User: One tyrosine stands out on this target, a GIY-YIG nuclease family protein from Cytophagales: an exposed aromatic ring at the end of a strand, with lysines and arginines nearby. What does the starting antibody place against it? Here are the sequences, numbered sequentially along each chain.

Target: MPCRVGITTDPAKRKSYWESQVIGLKNWKILASYNAKSKALEHEKRYAERYGCKLSLGGVDGKGSWSVYRFEYLRTKPEKKPKS

Starting antibody, heavy and light variable domains: VH: QVQLVQSGAEVKKPGSSVKVSCKASGGLSEDSIISWVRQAPGQGLEWMGWIMLFLGLTNYAQKFQGRVIITADESSNTAYMELNSLKSEDTAVYYCAKLEYRIDPYSSYSVPTPFDIWGQGTMVTVSS VL: DIVLTQTPLSLPVSLGDQASISCRSSQSLVNNSGNTTLHWYLQKPGQSPKLLIYKASNRASGVPDRFSGSGSGTDFTLKISRVEAEDLGVYFCSQNLFLPLFTFGAGTKLELK

Backbone model:
Amino acid sequence: MPCRVGITTDPAKRKSYWESQVIGLKNWKILASYNAKSKALEHEKRYAERYGCKLSLGGVDGKGSWSVYRFEYLRTKPEKKPKS
Amino acid sequence: QVQLVQSGAEVKKPGSSVKVSCKASGGLSEDSIISWVRQAPGQGLEWMGWIMLFLGLTNYAQKFQGRVIITADESSNTAYMELNSLKSEDTAVYYCAKLEYRIDPYSSYSVPTPFDIWGQGTMVTVSS
Amino acid sequence: DIVLTQTPLSLPVSLGDQASISCRSSQSLVNNSGNTTLHWYLQKPGQSPKLLIYKASNRASGVPDRFSGSGSGTDFTLKISRVEAEDLGVYFCSQNLFLPLFTFGAGTKLELK
């Protein structure tokens, strides 16, 4: 089952975003929270390398703590493209 | 139940290195953190650094950056702390301690546990 | 950086006394889950520290009910309603709000007068 790992300063908002982007989201977990983005990014990379999870693209720089999250999913929802 | 068992006491000369082991006798989870804390005679507790065994991810207190190396052997559930360029002020009892993150049933966050399991301590004496 | 300030550093008592130990944090210890990440440890002479109180007010397993913790935000108190001989030692407060840093207070030595 594919998984993703990412970082965020707003885990609830980020979870809602991923619920809208994937089918079958489960096992959402905050792995750790850091006082520095760079430490969260290092954790994210190590986790992705160890468990083969895809890195999450994007994210909004914010204030406060940086949480490292992971989840599993069945598949990504198809992107709708405008007709030409 | 997890227990942490440390290697025995050591007497070292200034300028040398020491490597202390910390073996978890029960299983560790992927969320487990092994932290190293020292206590000089008559003094308080001083955090040195930690490792997440399964990721090999380490972080060190700034005071020890460049002198401490924390490693792990996942297959034996053992963490190691090596302190280099020893000085007399490094004379202390060195503890390993465990914490982990656990899921809060009412939120989307994992929360850290306290240091609920401590090793027995390893006395390191640095003298000429 | 989070600084924990314990007072007093030494607390002489007689057995049966009530004891009170303070820990003040330089910033709030409430995490993103709403949990308070302030804990208390007792280190008896010649022993490793042992967890006494977690999340400010919860007694660890096997800790007698004469121990109580209270406080929120930045100001925390550990109380012992009637000191017994087995309670002597050094009490540390600790915080683990965010990785990577953990902080300990300087300790409060509970000792006989």
């Amino acid at each position: 089952m594919p998984c993703r790992v990412g970082i965020t300063t707003d885990p609830a908002k980020r979870k809602s975003y991923w619920e809208s982007q994937v089918i079958g989201l489960k096992n959402w977990k905050i792995l750790a929270s850091y006082n520095a983005k760079s430490k969260a990014l290092e954790h994210e990379k190590r986790y992705a390398e160890r468990y083969g999870c895809k890195l999450s693209l994007g994210g909004v720089d914010g204030k406060g703590s940086w949480s490292v999250y992971r989840f599993e999913y069945l598949r990504t929802k198809p992107e709708k493209k405008p007709k030409s | 139940q997890v227990q942490l068992v440390q290697s025995g006491a050591e007497v070292k000369k200034p300028g040398s290195s020491v490597k202390v082991s910390c073996k978890a006798s029960g299983g560790l989870s992927e969320d487990s953190i092994i932290s190293w804390v020292r206590q000089a005679p008559g003094q308080g507790l001083e955090w040195m650094g930690w490792i997440m065994l399964f990721l090999g991810l380490t972080n060190y207190a700034q005071k020890f950056q460049g002198r401490v190396i924390i490693t792990a052997d996942e297959s034996s559930n053992t963490a190691y702390m090596e302190l280099n360029s020893l000085k007399s002020e490094d004379t202390a009892v060195y503890y390993c301690a465990k914490l982990e993150y656990r899921i809060d049933p009412y939120s989307s966050y994992s929360v850290p546990t306290p240091f609920d399991i401590w090793g027995q301590g390893t006395m390191v004496t640095v003298s000429s | 950086d989070i600084v924990l300030t314990q007072t007093p550093l030494s607390l002489p008592v007689s057995l049966g006394d009530q004891a009170s130990i303070s820990c003040r944090s330089s910033q709030s210890l409430v995490n993103n889950s709403g949990n308070t990440t302030l804990h208390w440890y007792l280190q008896k002479p010649g022993q490793s520290p042992k967890l006494l109180i977690y999340k400010a007010s919860n007694r660890a397993s096997g800790v007698p009910d004469r121990f109580s913790g209270s406080g929120s935000g930045t100001d925390f108190t550990l109380k012992i309603s009637r000191v017994e001989a087995e309670d002597l030692g050094v009490y540390f407060c600790s915080q683990n709000l965010f990785l990577p840093l953990f902080t300990f207070g300087a300790g409060t030595k509970l000792e006989l007068k």

Model: That is target Tyr34. Heavy Trp50 (CDR-H2) and light Phe98 and Leu99 (CDR-L3) lie against it. Heavy CDR-H3 follows the strand leading up to it, from Lys29 to Ser33, while CDR-H2 covers helical residues including Lys39, Glu42, His43, Arg46 and Arg50. The structures and the outcomes discussed here all come from computation, not measurement, and real binding may differ.

User: How would binding to the target shift if the binder took on heavy F54I/light L99I? Heavy Phe54, in CDR-H2, makes a backbone hydrogen bond to Arg50. Light Leu99 pairs backbone to backbone with Ser33 and Asn35 and touches Tyr34.

Model: It would probably weaken, so the starting design remains the current lead. In the model, heavy Ile54 rests against Arg50 without the backbone bond. Light Ile99 keeps its pairing with Ser33 but loses Asn35 and Tyr34. Those losses may explain the prediction, though the two substitutions can't be separated.

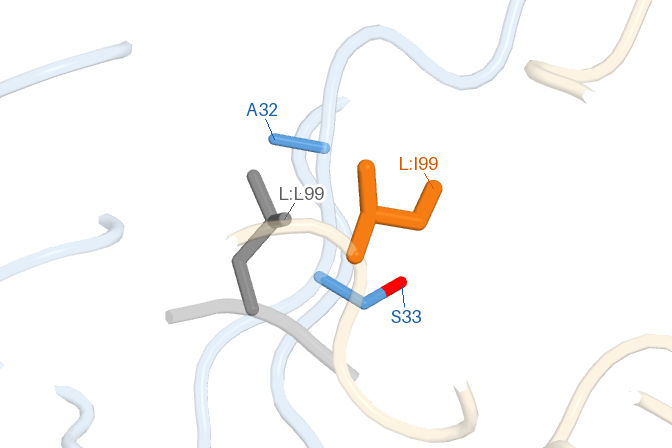
Close-up of light L99I near target Ala32 and Ser33, with the old side chain in gray, the new one in orange and target residues in blue. The close-ups each come from a single predicted structure, whose polar contacts are dashed; the discussion ignores those that don't recur across predictions.

User: Is it correct to say that the heavy Y101F/light F98L variant outperforms the current lead? Heavy Tyr101, in CDR-H3, sits against Ala32. Light Phe98 touches Tyr34, Asn35 and Ser65.

Model: Correct, as predicted; it becomes the current lead. Heavy Phe101 still meets Ala32, now without a hydroxyl. Light Leu98 keeps the old contacts and adds Ser33. A smaller greasy side chain may suit this mixed surface, but either substitution could be responsible.

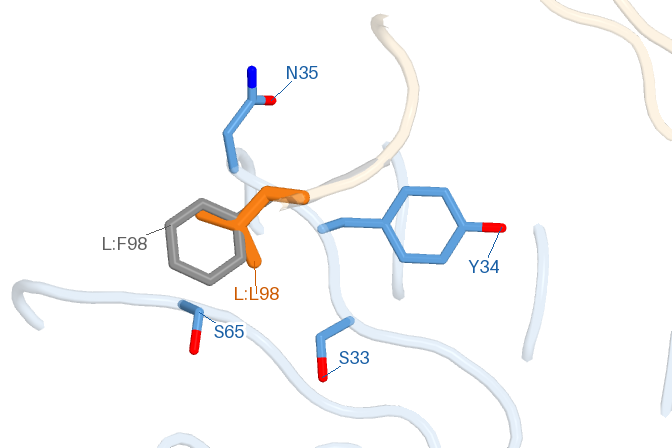
Close-up of light F98L with target Ser33, Tyr34, Asn35 and Ser65.

User: Rate heavy E30F/D31E/L57Q as a modification to the binder's binding. In CDR-H1, Glu30 hydrogen-bonds to Tyr51 and Asp31 forms a salt bridge with Lys29. In CDR-H2, Leu57 lies over Glu42 and His43.

Model: Harmful, most likely, and by a large margin; the current lead stays. The model doesn't place this variant reliably, so there are no new contacts to read. Gln57 is polar where leucine was greasy, and Phe30 can't replace glutamate's charge. Either could contribute, but the trio leaves the cause open.

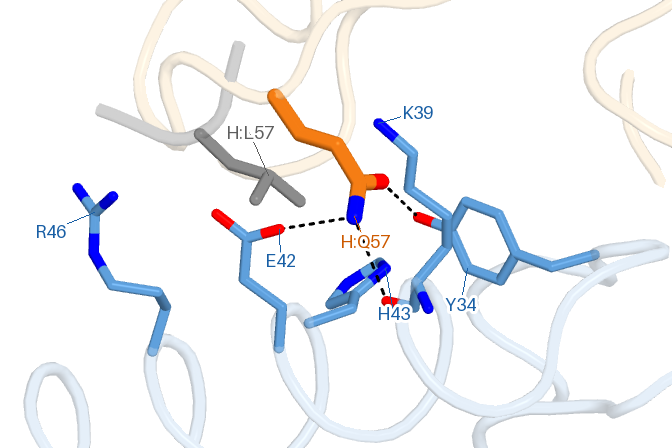
Close-up of heavy L57Q with target Tyr34, Lys39, Glu42, His43 and Arg46.

User: Would it be possible to tell me how binding shifts, if at all, with heavy Y109W/light P100A? Heavy Tyr109, in CDR-H3, rests on Pro11 and Ile30. Light Pro100, in CDR-L3, only grazes Tyr34, Asn35 and Lys39.

Model: It doesn't shift appreciably in the prediction, and the current lead stays. The larger Trp109 reaches Ala12, Lys15 and Trp28 as well as Pro11 and Ile30, while light Ala100 has no lasting contact. Elsewhere, heavy Asn59 loses its packing against Lys39, heavy Phe101 leaves Ala32 and light Leu98 leaves Ser65. The gains and losses may roughly cancel.

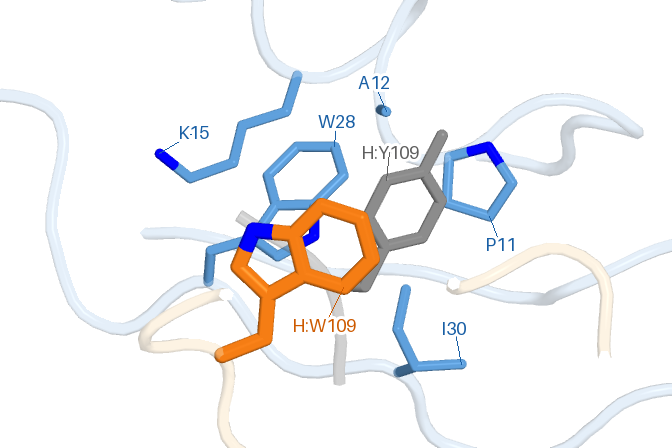
Close-up of heavy Y109W with target Pro11, Ala12, Lys15, Trp28 and Ile30.

User: Is the heavy N59D/light N32R variant going to bind the target worse? Heavy Asn59, in CDR-H2, hydrogen-bonds to Lys39 and lies against it. Light Asn32, in CDR-L1, hydrogen-bonds to Ser65.

Model: Yes, worse, by prediction; the current lead is unchanged. Heavy Asp59 does gain a salt bridge with Lys39, as opposite charges allow. Light Arg32 leaves Ser65 and bonds to the backbone of Thr9 instead. Light Leu98 also loses Tyr34. The new salt bridge evidently doesn't make up the difference, but the contacts don't say which substitution costs more.

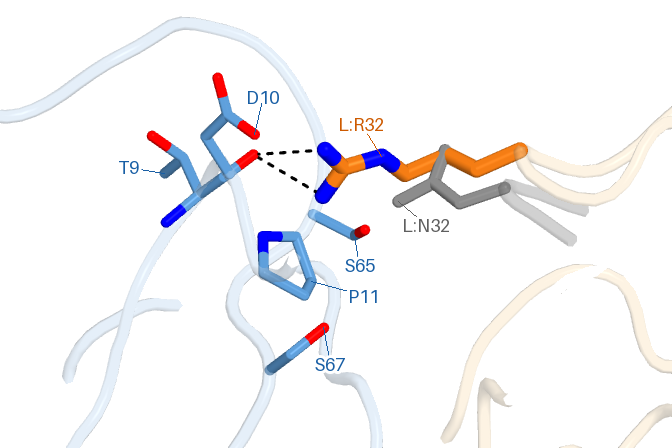
Close-up of light N32R with target Thr9, Asp10, Pro11, Ser65 and Ser67.

User: Which better describes heavy S110R/light N32Q/light P100H: a stronger binder than the current lead, or a weaker one? Heavy Ser110, in CDR-H3, hydrogen-bonds to the backbone of Ile30 and rests on that residue. Light Asn32 bonds to Ser65, and light Pro100 stays at the margin near Lys39.

Model: A weaker one, and the predicted drop is large, so the current lead stays. No dependable arrangement emerges for the new side chains. Arg110 puts a long, charged group where a small serine sat beside Ile30, which may be hard to fit. The light-chain substitutions could matter too.

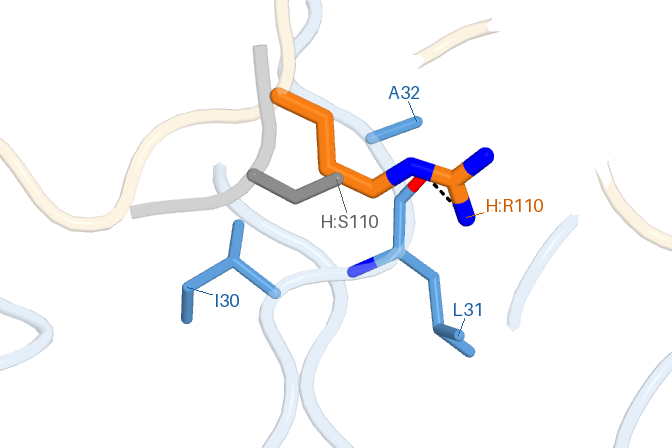
Close-up of heavy S110R with target Ile30, Leu31 and Ala32.

User: How would binding shift with heavy S110N/light L99P? Ser110 has the Ile30 contacts just described, and light Leu99 has its backbone pairing with Ser33 and Asn35 and its contact with Tyr34.

Model: It would likely weaken, leaving the current lead in place. Heavy Asn110 actually gains contacts along the strand, from Ile30 to Ser33, including backbone pairing with Ser33. Light Pro99 keeps only marginal contact, and light Leu98 loses Ser33, Tyr34 and Ser65. Proline has no backbone N-H to offer, so lost light-chain pairing is a plausible reason.

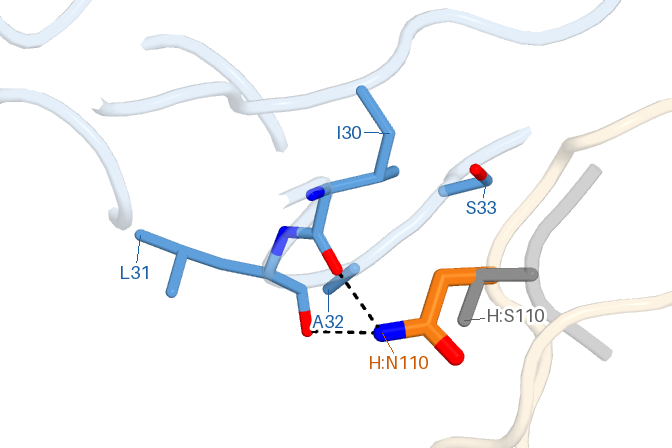
Close-up of heavy S110N with target Ile30, Leu31, Ala32 and Ser33.

User: Is it correct to say that heavy L57K/light P100R outperforms the current lead? Heavy Leu57 covers Glu42 and His43, and light Pro100 is peripheral, near Tyr34, Asn35 and Lys39.

Model: Incorrect; it is predicted to underperform badly, and the current lead stays. The variant has no trustworthy placement, so its contacts can't be compared. Both substitutions bring positive charge close to Lys39 or Arg46, and repulsion may contribute. Lysine also gives up leucine's greasy surface.

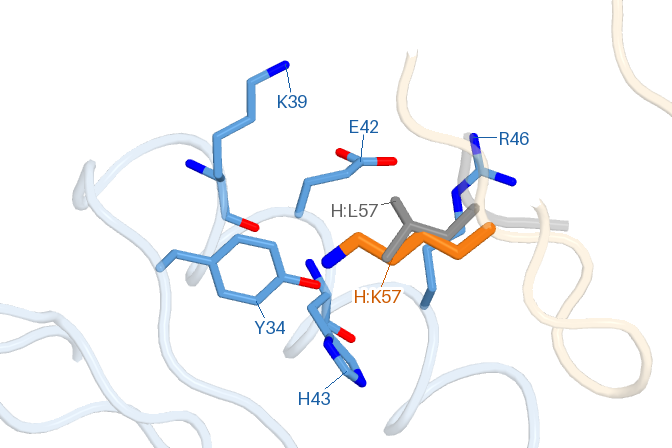
Close-up of heavy L57K with target Tyr34, Lys39, Glu42, His43 and Arg46.

User: Rate heavy W50M/L57K. Both are in CDR-H2: Trp50 lies against Tyr34, and Leu57 against Glu42 and His43.

Model: Harmful, most likely, again by a large margin; the current lead is kept. Here too the modelled placement is unreliable. Met50 gives up an aromatic partner for Tyr34, and Lys57 swaps a greasy side chain for a charged one. Either loss could matter, and this pair can't apportion them.

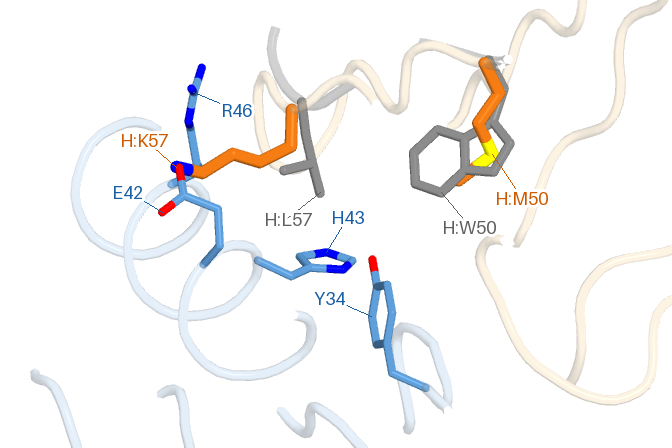
Close-up of heavy L57K and W50M with target Tyr34, Glu42, His43 and Arg46.

User: Can you tell me how binding shifts, if at all, with heavy M52N/L55Q/G56F? In CDR-H2, Met52 touches His43. Leu55 sits on Arg46 and Arg50 and makes a backbone hydrogen bond to Arg46, as does Gly56.

Model: It shifts sharply downward in the prediction, and the current lead remains. None of the three new side chains can be located with confidence. Two greasy residues become polar and glycine becomes a bulky phenylalanine, so lost packing or crowding are both reasonable guesses.

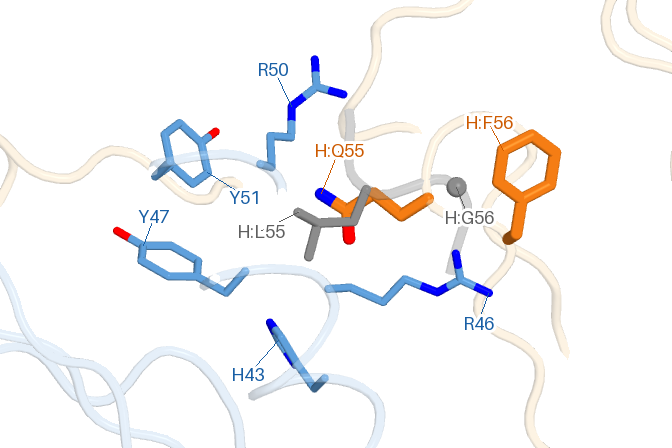
Close-up of heavy L55Q and G56F with target His43, Arg46, Tyr47, Arg50 and Tyr51.

User: Is heavy G56L/light L99T going to bind the target worse? Gly56 has its backbone bond to Arg46, and light Leu99 its pairing with Ser33 and Asn35 plus the Tyr34 contact.

Model: Yes, worse, according to the model; the current lead holds. Heavy Leu56 merely skims Arg46, and light Thr99 touches Tyr34 without the backbone pairing. Heavy Asp31 also loses its salt bridge with Lys29, and heavy Trp50 leaves Tyr34. The lost hydrogen bonds are a likely factor, shared between both sites.

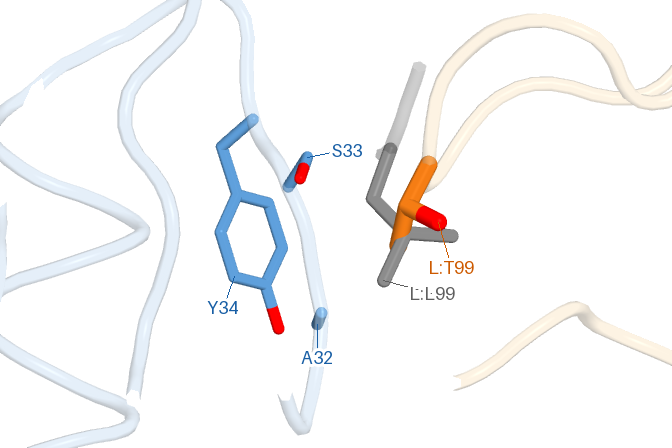
Close-up of light L99T with target Ala32, Ser33 and Tyr34.

User: Which better describes heavy F101L/light T37S/light L101D: a stronger binder than the current lead, or a weaker one? Heavy Phe101 rests on Ala32. Light Thr37, in CDR-L1, has no lasting target contact, and light Leu101, in CDR-L3, only brushes Asn35.

Model: A stronger binder, as predicted, and it becomes the current lead. Heavy Leu101 still rests on Ala32, light Ser37 remains clear of the target, and light Asp101 stays loosely near Asn35. Heavy Leu55 gains His43 and Tyr47, though heavy Ser110 trades its bond to Ile30's backbone for contact with Ala32. A smaller greasy residue may be enough beside an alanine, but the credit is unresolved.

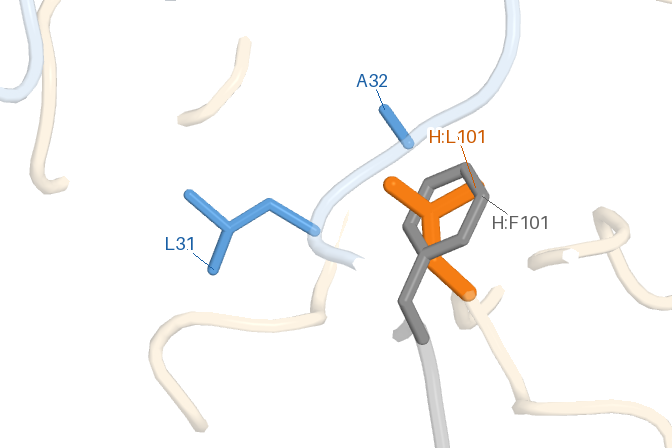
Close-up of heavy F101L with target Leu31 and Ala32.

User: How would binding shift if this lead took on heavy I103L/S107T? Both are in CDR-H3: Ile103 lies against Ile30, and Ser107 makes no steady contact.

Model: It would probably strengthen, making this the current lead. Leu103 now lies along Lys29, and Thr107 just reaches Ile30. Nearby, Ser108 pairs backbone to backbone with Ile30, and Tyr109 regains contact with it. The salt bridge from Asp31 to Lys29 disappears, however. Better support along the strand may outweigh that loss, but the two substitutions aren't separated.

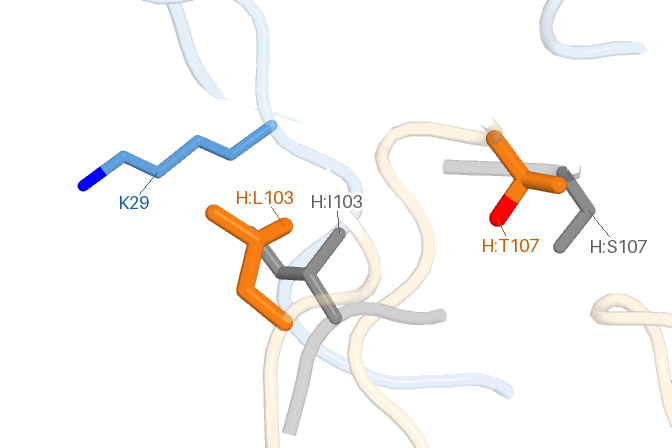
Close-up of heavy I103L and S107T with target Lys29.

User: Is it correct to say that heavy N59W/light L98I outperforms the current lead? Heavy Asn59 bonds to and rests on Lys39. Light Leu98 touches Ser33, Tyr34, Asn35 and Ser65.

Model: Incorrect; it is expected to underperform, so the current lead stays. Heavy Trp59 still covers Lys39 but loses the side-chain hydrogen bond, which tryptophan's mostly nonpolar surface may not replace. Light Ile98 gives up Asn35 and Ser65, and the light-chain hydrogen bonds from Asn32 to Ser33 and Asp101 to Asn35 also vanish.

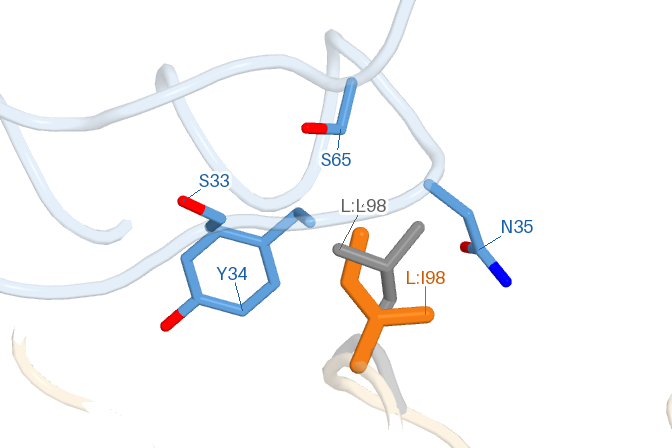
Close-up of light L98I with target Ser33, Tyr34, Asn35 and Ser65.

User: Rate heavy L57R/light P100I. Leu57 now spans Glu42, His43 and Arg46, while light Pro100 rests on Lys39.

Model: Harmful, most likely, with a large predicted loss; the current lead stays. The pose is too uncertain to supply new contacts. Arginine brings charge to a position where leucine offers greasy contact, and it does so close to Arg46. That may hurt, though Ile100 could share the blame.

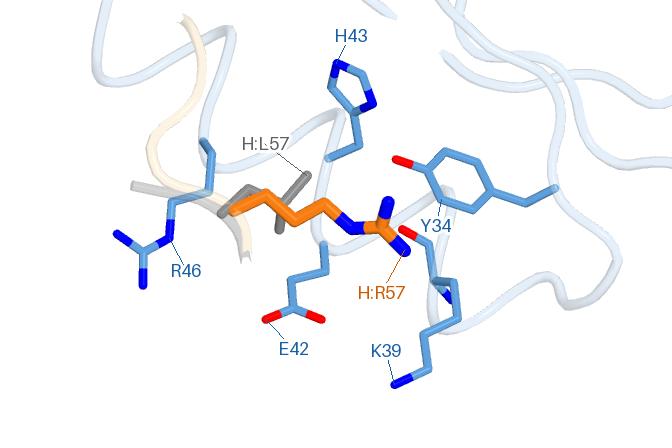
Close-up of heavy L57R with target Tyr34, Lys39, Glu42, His43 and Arg46.

User: And how does binding shift, if at all, with heavy Y109L/light L98K? Heavy Tyr109 sits on Pro11 and Ile30, and light Leu98 spans Ser33 to Asn35 plus Ser65.

Model: It shifts downward, by prediction, and the current lead is retained. Heavy Leu109 moves to Ser33 and Ser65, abandoning Pro11 and Ile30. Light Lys98 hydrogen-bonds to Ser65 and touches Asn35 but loses Ser33 and Tyr34. Losing an aromatic ring on one side and a greasy contact with Tyr34 on the other may both count.

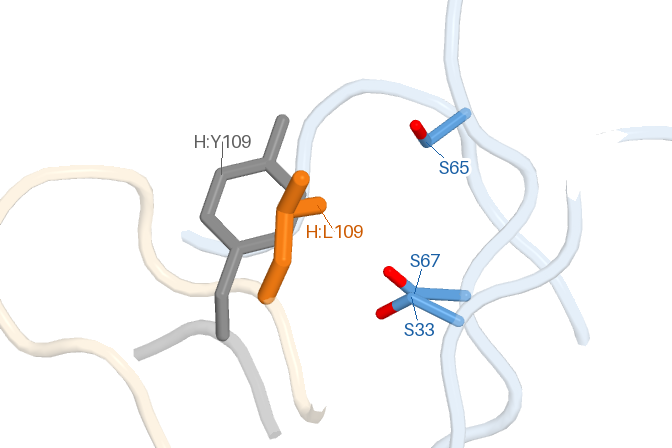
Close-up of heavy Y109L with target Ser33, Ser65 and Ser67.

User: Which design is the overall best, then?

Model: The one carrying heavy Y101L/I103L/S107T and light T37S/F98L/L101D. It is predicted to be far better than the starting antibody, with a confidently modelled interface.

Final antibody, heavy and light variable domains: VH: QVQLVQSGAEVKKPGSSVKVSCKASGGLSEDSIISWVRQAPGQGLEWMGWIMLFLGLTNYAQKFQGRVIITADESSNTAYMELNSLKSEDTAVYYCAKLELRLDPYTSYSVPTPFDIWGQGTMVTVSS VL: DIVLTQTPLSLPVSLGDQASISCRSSQSLVNNSGNTSLHWYLQKPGQSPKLLIYKASNRASGVPDRFSGSGSGTDFTLKISRVEAEDLGVYFCSQNLLLPDFTFGAGTKLELK

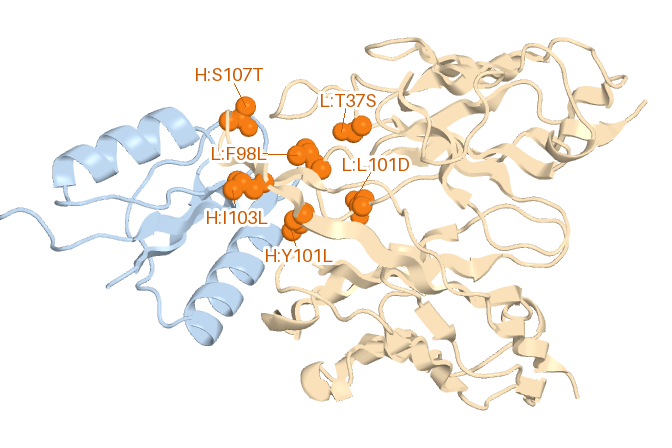
The whole final complex, with the target in pale blue, the binder in pale orange and the side chains that differ from the start as orange spheres.

User: What does this target want from a binder?

Model: The predictions favor a greasy CDR-H2 over the helices. Heavy Leu57 is the clearest case: glutamine, lysine and arginine there all accompany large predicted losses, although always alongside other substitutions. Leu55, Met52, Gly56 and Trp50 are also best left alone on this evidence, which is thinner. Heavy Asn59 suits Lys39, since neither aspartate's charge nor tryptophan's bulk comes with a gain.

Along the strand, CDR-H3 seems to want a compact greasy residue at 101, leucine at 103 and a small serine at 110. At 109 an aromatic looks preferable: tryptophan roughly matches tyrosine, while leucine appears in a weaker variant.

On the light chain, leucine is favored at both 98 and 99. At 98 it touches Tyr34 and its neighbors; at 99 its backbone pairs with Ser33 and Asn35, and isoleucine, proline and threonine all appear in weaker variants. Asn32 is worth keeping for its hydrogen bond to a target serine, and Pro100 seems to tolerate alanine, whereas histidine, arginine and isoleucine appear only in much weaker combinations.

Above all, avoid putting positive charge near Lys39 and Arg46, and don't assume that an added salt bridge or a larger side chain will help. Because nearly every variant combines substitutions, these remain predicted preferences, best tested one position at a time.